# Substitutions in a Minibinder Against an AP2 Domain-Containing Protein

Target, an AP2 domain-containing protein from the Bacteroidota/Chlorobiota group (possibly a single domain of it): MSDKPKNVFRIDIEPTEDNPDRHPTHGWQVRIKRQKEQYTKYFSDKRHGGREEALEKAVEYRDELLDELPEPMDPVRRSAEARSTTGVIGLNFCWKDDGSGTPKPYVQLSWLEDDDTRRSAAYSVRKWNLRRAVWKACARLHEARAEHDGEAEEVNDMFQTAFPNIKEQYEAGPDGEGLPEEDEEVMEAAA

Starting minibinder, 63 residues: MIEITVEELRKLLKRFGMKNTDDDNLEMYLQFLYQIGALDYTESEDSLENGTYWVNPDYFDPR

Computed backbone of the complex, before any changes:
């Protein structure tokens, strides 16, 4: 049924073959956003006596926190984030023509400053690679919004939303990666 | 990568919006950041205070 409670997320990270001795991470994370604040608390299985006990603690914390916090002021902002091609307002991916004949990939960000002046910046994917460029753009956007609004989304949350979408756009780009069939896992409609 | 202290790491994470860096949250943030290539770490068996931390400055250099 609905085994995952609202605002409670399962985290499972296993050791890799490259680093088999790394401590695995298994637990539950509470994530609640209220009044421009994000409340985050992690409950590890190991520290709380197992998977189900950690879940119980996470739910207990969530319930107590929801009872103490003011009602949400903002309605769900699904429409703005859903309409962005990255899922993060103010963050975009593009191919720029720099006059060389070969478009270059960039991660762009834009924001408003005090007087509604629009500002923008961009990070070159060729300089930073894709993952670093997306992270740097998220970090810069966080900084700008924290200065302007006094609060901003965690950089890791922005990254988790945006990176899959930007990766898709980059891999579909004009540089010869125009063949998306390396992994044909969405071929249930294929003949 | 550049070695930093756990105290420097906590300050860095707070700058990036990861405000709650108690041990449970720090462990989860470390696993995420390791997964995306932003840092590496070796944890002692019972305390993040005894861990060793390296960060990729390309992710955390404000320049």
């Amino acid at each position: 049924m609905s085994d995952k409670p609202k605002n409670v997320f399962r985290i499972d990270i296993e050791p890799t073959e490259d680093n088999p001795d790394r401590h695995p991470t298994h637990g539950w994370q509470v994530r609640i956003k209220r009044q421009k604040e994000q409340y985050t608390k992690y409950f590890s299985d190991k520290r709380h006596g197992g998977r189900e006990e950690a879940l119980e603690k996470a739910v207990e914390y969530r319930d107590e926190l929801l009872d103490e916090l003011p009602e949400p002021m903002d309605p769900v902002r699904r429409s703005a984030e859903a309409r962005s091609t990255t899922g993060v307002i103010g963050l975009n991916f593009c191919w720029k023509d720099d006059g060389s004949g070969t478009p270059k990939p960039y991660v762009q960000l834009s924001w408003l400053e005090d007087d509604d002046t629009r500002r923008s910046a961009a990070y070159s994917v060729r300089k930073w690679n894709l993952r670093r460029a997306v992270w740097k753009a998220c970090a810069r956007l966080h900084e700008a919004r924290a200065e302007h609004d006094g609060e901003a989304e965690e950089v890791n949350d922005m990254f988790q939303t945006a990176f899959p979408n930007i990766k898709e756009q980059y891999e579909a780009g004009p540089d010869g990666e125009g063949l998306p069939e390396e992994d044909e896992e969405v071929m249930e409609a294929a003949a | 990568m550049i070695e930093i202290t756990v105290e420097e790491l906590r300050k860095l994470l707070k700058r990036f919006g990861m405000k709650n860096t108690d041990d449970d949250n720090l462990e989860m943030y470390l696993q995420f950041l390791y997964q995306i290539g932003a840092l590496d770490y070796t944890e002692s068996e019972d305390s993040l205070e005894n861990g060793t931390y390296w960060v990729n400055p390309d992710y955390f250099d404000p320049r």

The target site combined a strand region around Tyr42, a helical face around Trp135, and loops including Arg22. The binder's second helix lay across it, flanked by its first helix, a strand and loops.

All structures and outcomes here were computed, and none was measured. Each trial modified the template, meaning the best design so far, and was compared with it. Substituted residues always belong to the binder.

## Trial 1: Lys19 to Arg and Tyr59 to Ala

The thing to know about this pair is that it weakened the predicted interaction. Both residues sat in loops: Lys19 had formed a salt bridge with target Glu151, while Tyr59 had rested against target Arg132 and Trp135. The variant could not be placed reliably, leaving its contacts unknown.

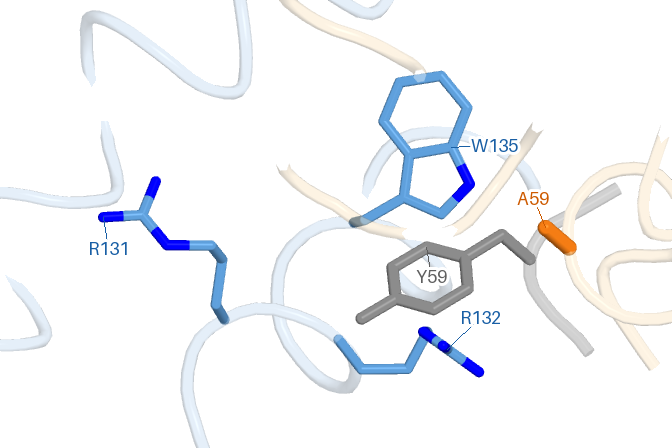
Tyr59 to Ala, with the old side chain gray, the new one orange, and target Arg131, Arg132 and Trp135 blue. Here and below, any dashes link polar atoms that lie close in one sampled model; the discussion ignores those that don't recur across predictions.

## Trial 2: Tyr59 to His

Adding Tyr59 to His was predicted to make binding much weaker. Again, no dependable pose emerged. Histidine's smaller, more polar ring may suit target Trp135 poorly, although size alone cannot explain why the alanine-containing pair lost less.

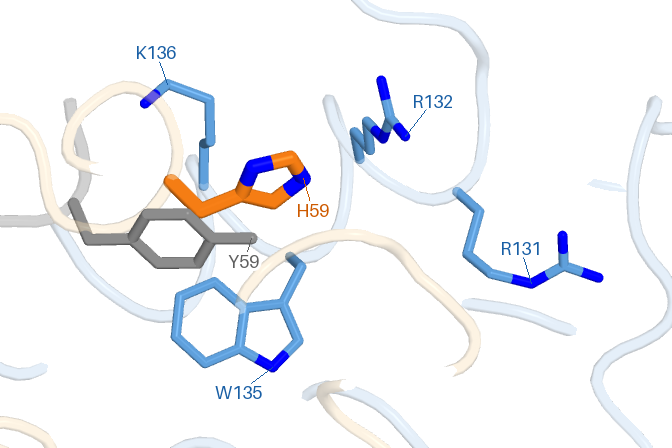
Tyr59 to His beside target Arg131, Arg132, Trp135 and Lys136.

## Trial 3: Phe16 to Tyr and Gln31 to Phe

With these substitutions, modelled binding improved greatly. In the first helix, Tyr16 kept the packing against target Ala139 and Val155 and the backbone hydrogen bond to Val155, but left Trp135. In the second, Phe31 still touched target Thr25 but gave up glutamine's hydrogen bonds to Thr25 and the His23 backbone. Elsewhere, binder Asp24 gained a hydrogen bond to target Ser44. These mixed changes did not readily explain the gain. Both substitutions entered the template.

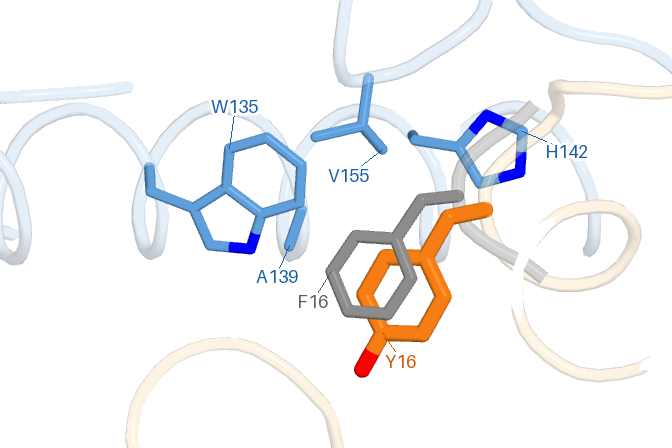
Phe16 to Tyr beside target Trp135, Ala139, His142 and Val155.

## Trial 4: Glu43 to Met and Val55 to Ile

This pair strengthened the predicted interaction, and both substitutions were carried forward. Loop residue Glu43 had packed against and hydrogen-bonded to target His23, which methionine only grazed. Position 55, in the second strand, made no lasting target contact in either form. The contacts left the improvement unexplained.

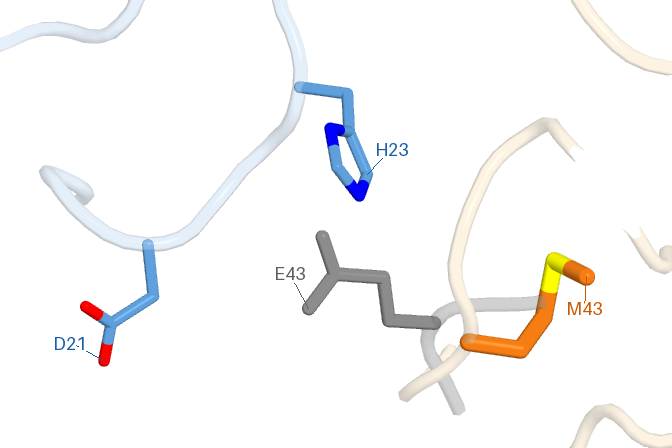
Glu43 to Met near target Asp21 and His23.

## Trial 5: Phe31 to Tyr

Adding Phe31 to Tyr made little difference to computed binding, so the template stayed. The ring retained target Ile13 and Thr25, reached His23 and Pro24, and hydrogen-bonded to the His23 backbone. The cost of taking a hydroxyl out of water may have offset these additions.

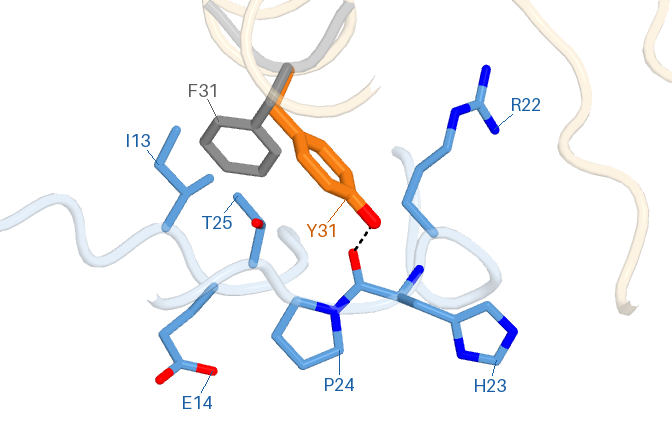
Phe31 to Tyr among target Ile13, His23, Pro24 and Thr25.

## Trial 6: Asp40 to Met

With Asp40 to Met, predicted binding weakened sharply. Asp40, in the first strand, had formed a salt bridge with target Arg22, which neutral methionine cannot do. That loss was a plausible cause, though the variant's placement was uncertain.

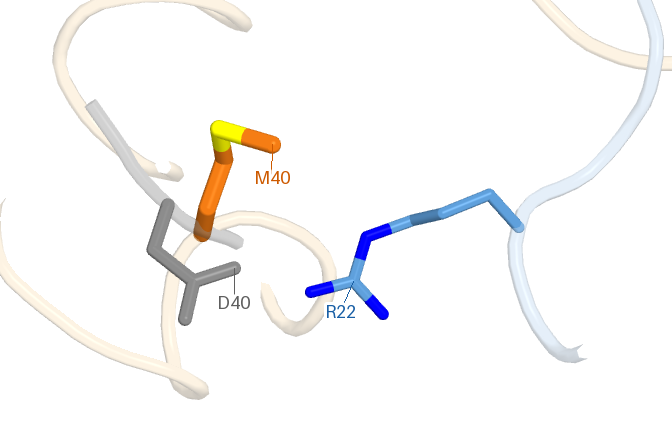
Asp40 to Met, laid onto the template's pose, beside target Arg22.

## Trial 7: Tyr16 to Leu

The thing to know about Tyr16 to Leu is that it weakened the modelled interaction. Leucine preserved the packing and backbone hydrogen bond with target Val155 but no longer reached Ala139. An aromatic ring probably spanned this patch better than a shorter, branched chain.

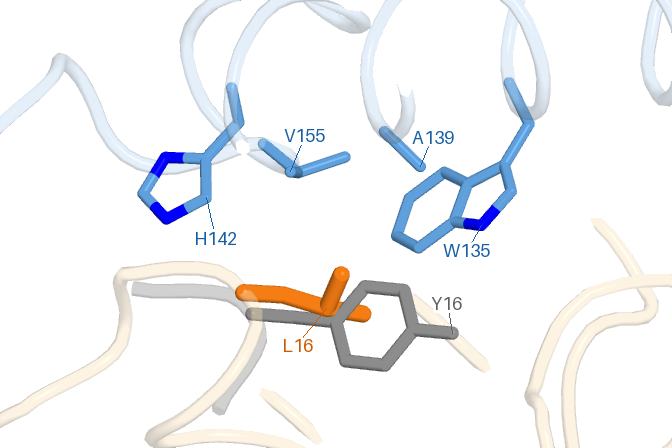
Tyr16 to Leu near target Trp135, Ala139, His142 and Val155.

## Trial 8: Met18 to Tyr and Leu33 to Thr

Adding this pair was expected to make binding far weaker. Loop residue Met18 had touched target Glu154 and Asn156, whereas tyrosine kept only Glu154. In the second helix, Thr33 still met target Trp135, but offered less nonpolar surface than leucine. Either substitution could have loosened the fit.

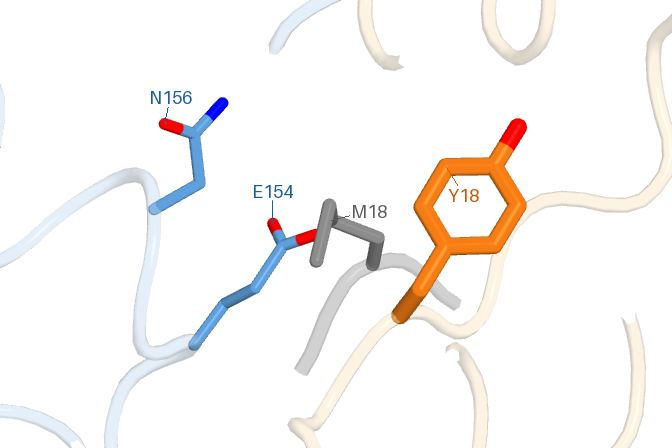
Met18 to Tyr beside target Glu154 and Asn156.

## Trial 9: Asp24 to Gly and Asn56 to Gln

With these substitutions, computed binding fell steeply. Asp24, in the second helix, had formed salt bridges with target Lys41 and Arg47 and hydrogen bonds with Ser44 and His48. Glycine merely brushed target Tyr42. Loop position 56 stayed at the fringe of target Arg132. Removing the carboxylate from a basic patch seemed the likelier cause, though it was not tested alone.

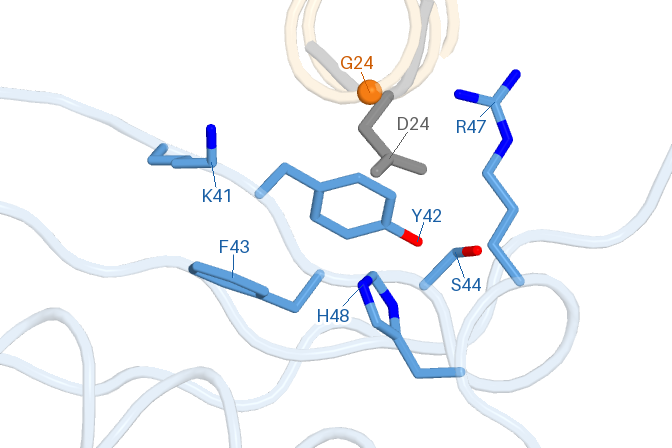
Asp24 to Gly among target Lys41, Tyr42, Ser44, Arg47 and His48.

## Trial 10: Lys19 to Tyr and Gln35 to Tyr

This pair greatly weakened the predicted interaction. Position 19 exchanged its salt bridge with target Glu151 for a glancing contact with His142. In the second helix, Gln35 had skimmed target Ile13 and Arg131, while Tyr35 lay against Val186 and Met187 near the target's C terminus. Lost charge pairing, added bulk or both may have mattered.

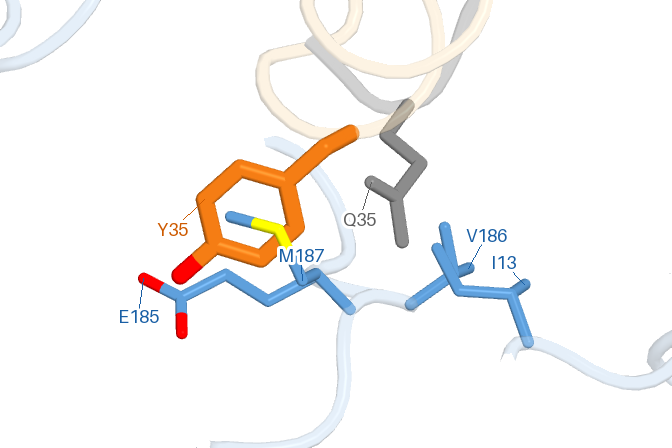
Gln35 to Tyr with target Ile13, Glu185, Val186 and Met187.

## Trial 11: Met28 to Trp and Asp46 to Glu

Adding these substitutions made modelled binding weaker. In the second helix, position 28 kept target Tyr42 but traded Gln29 for Ile11. Nearby, binder Phe31 lost target Thr25 and binder Phe32 lost target Ile13, suggesting that the bulky indole disturbed its neighbors. Loop position 46 had no consistent target contact before or after.

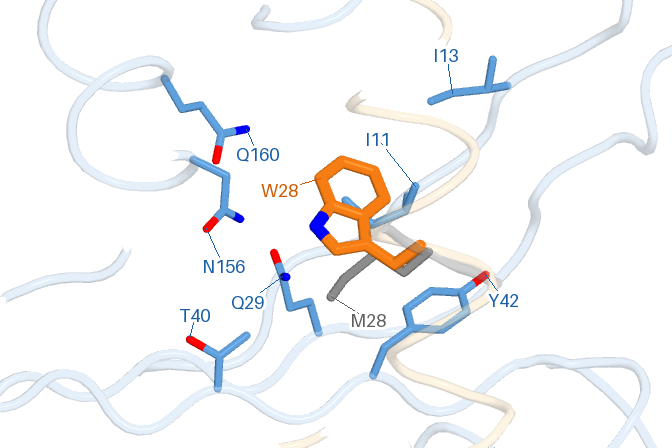
Met28 to Trp among target Ile11, Ile13, Gln29 and Tyr42.

## Trial 12: Thr21 to Val and Ile36 to Glu

With this pair, predicted binding weakened severely, and the pose was unreliable. Loop residue Thr21 had lacked a stable target partner, whereas Ile36, in the second helix, had nestled against target Trp135 and Phe159. Placing a charge against those aromatic rings was the more probable problem.

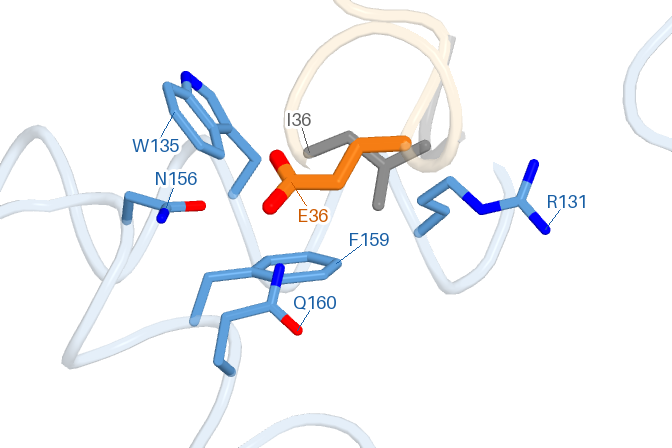
Ile36 to Glu, laid onto the template's pose, near target Arg131, Trp135 and Phe159.

## Trial 13: Phe32 to His

The thing to know about Phe32 to His is that it greatly weakened the computed interaction. From the second helix, phenylalanine had packed against target Ile11, Ile13 and Gln160. Histidine instead hydrogen-bonded to target Asn156, apparently a poor exchange for hydrophobic packing.

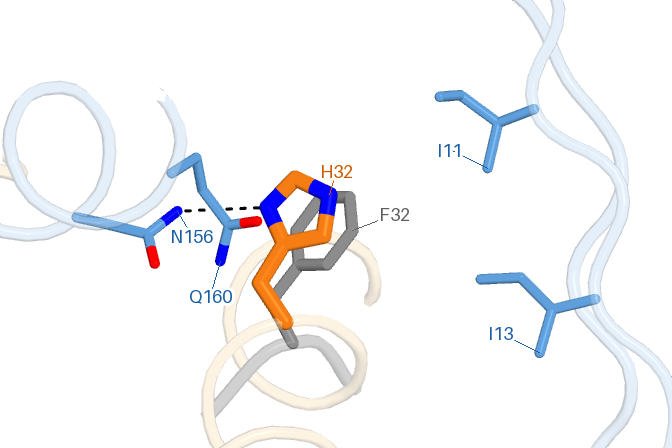
Phe32 to His among target Ile11, Ile13, Asn156 and Gln160.

## Trial 14: Phe31 to Gln

Changing Phe31 to Gln was predicted to make binding tighter, and this became the template. The restored glutamine gave up target Ile13 but recovered hydrogen bonds to Thr25 and the His23 backbone. Binder Tyr41 also gained a hydrogen bond to target Arg22. A flexible amide seemed to suit this polar edge better than either ring. By inference, Tyr16 drove the gain in trial 3, although positions 43 and 55 had since changed.

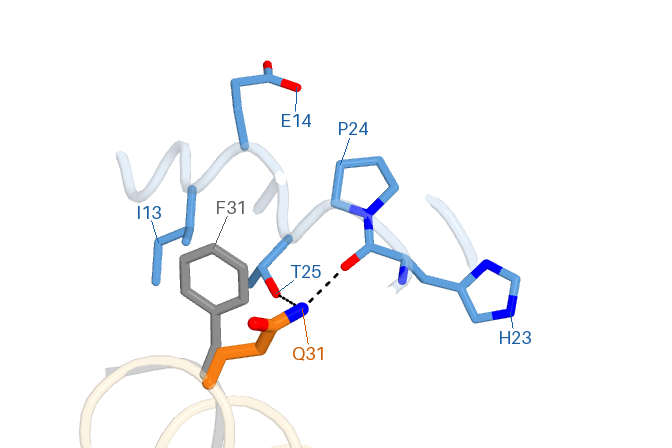
Phe31 to Gln beside target Ile13, His23, Pro24 and Thr25.

## Trial 15: Glu27 to Asp and Phe32 to Trp

With these second-helix substitutions, modelled binding became much weaker. Glu27's salt bridge to target Arg47 disappeared, probably because aspartate was too short. Trp32 retained target Ile11, Ile13 and Gln160 but lost Asn156, and binder Asp24 lost its links to target Lys41 and His48. The substitutions' effects could not be separated.

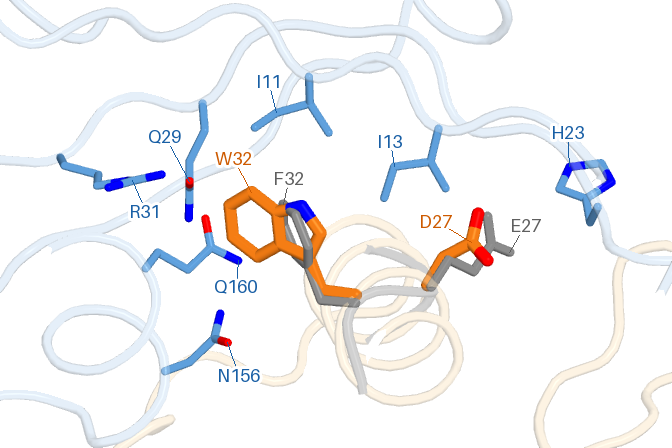
Phe32 to Trp and Glu27 to Asp, with target Ile11, Ile13, His23, Asn156 and Gln160.

## Trial 16: Ile36 to Leu and Tyr59 to Trp

This pair sharply weakened the predicted interaction. Both positions kept their partners, and Trp59 added target Arg131. Elsewhere, however, binder Asp24 lost its salt bridge to target Lys41, and binder Gln31 its hydrogen bond to target Thr25. The new shapes may have shifted how the binder sat.

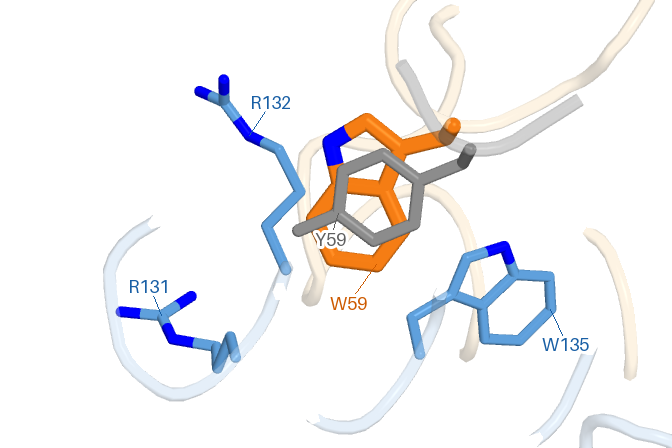
Tyr59 to Trp beside target Arg131, Arg132 and Trp135.

## Trial 17: Glu27 to Trp and Phe60 to Leu

Adding these substitutions was expected to make binding far weaker. Glu27 had paired with target Arg47, and loop residue Phe60 had leaned on target Trp135. Neither replacement maintained a target contact, so either loss could have contributed.

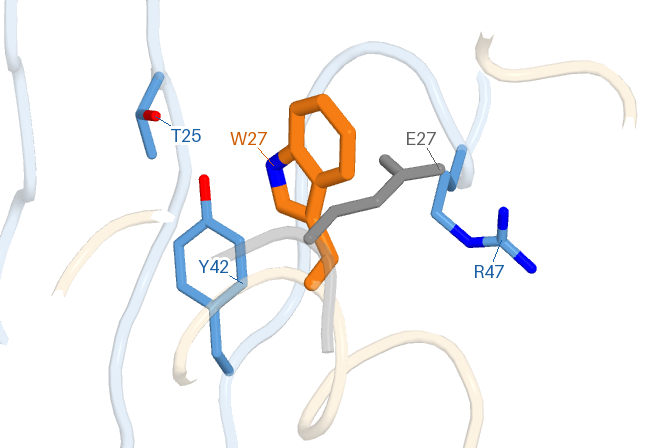
Glu27 to Trp near target Thr25, Tyr42 and Arg47.

## The best design and what the target wants

The best-ranked variant came from trial 14: MIEITVEELRKLLKRYGMKNTDDDNLEMYLQFLYQIGALDYTMSEDSLENGTYWINPDYFDPR

It carried Phe16 to Tyr, Glu43 to Met and Val55 to Ile, and its predicted binding was far better than the starting design's.

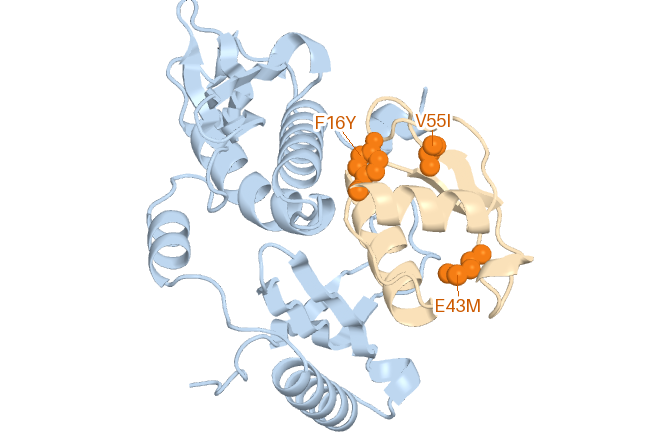
The final complex, with the target pale blue, the binder pale orange, and side chains that differ from the start as orange spheres.

The predictions favored closely fitted nonpolar packing. Single substitutions supported binder Phe32 against target Ile11 and Ile13, binder Tyr59 against target Arg132 and Trp135, and binder Tyr16 against target Ala139 and Val155. Paired trials suggested, less firmly, keeping binder Met18, Met28, Leu33, Ile36 and Phe60. Binder Met43 and Ile55 were favored together, for unclear reasons.

Around that packing, the predictions favored matched polar groups: binder Asp40 for target Arg22, and binder Gln31 for target His23 and Thr25. Paired trials also pointed to acidic binder residues Asp24 and Glu27 at the target's basic Lys41 and Arg47 patch.

The predictions argued against histidine at binder positions 32 and 59 and against removing those acids. More tentatively, they disfavored a charge at 36, a shorter acid at 27, and tryptophan at 28, 32 or 59. Extra contacts alone did not ensure better predicted binding.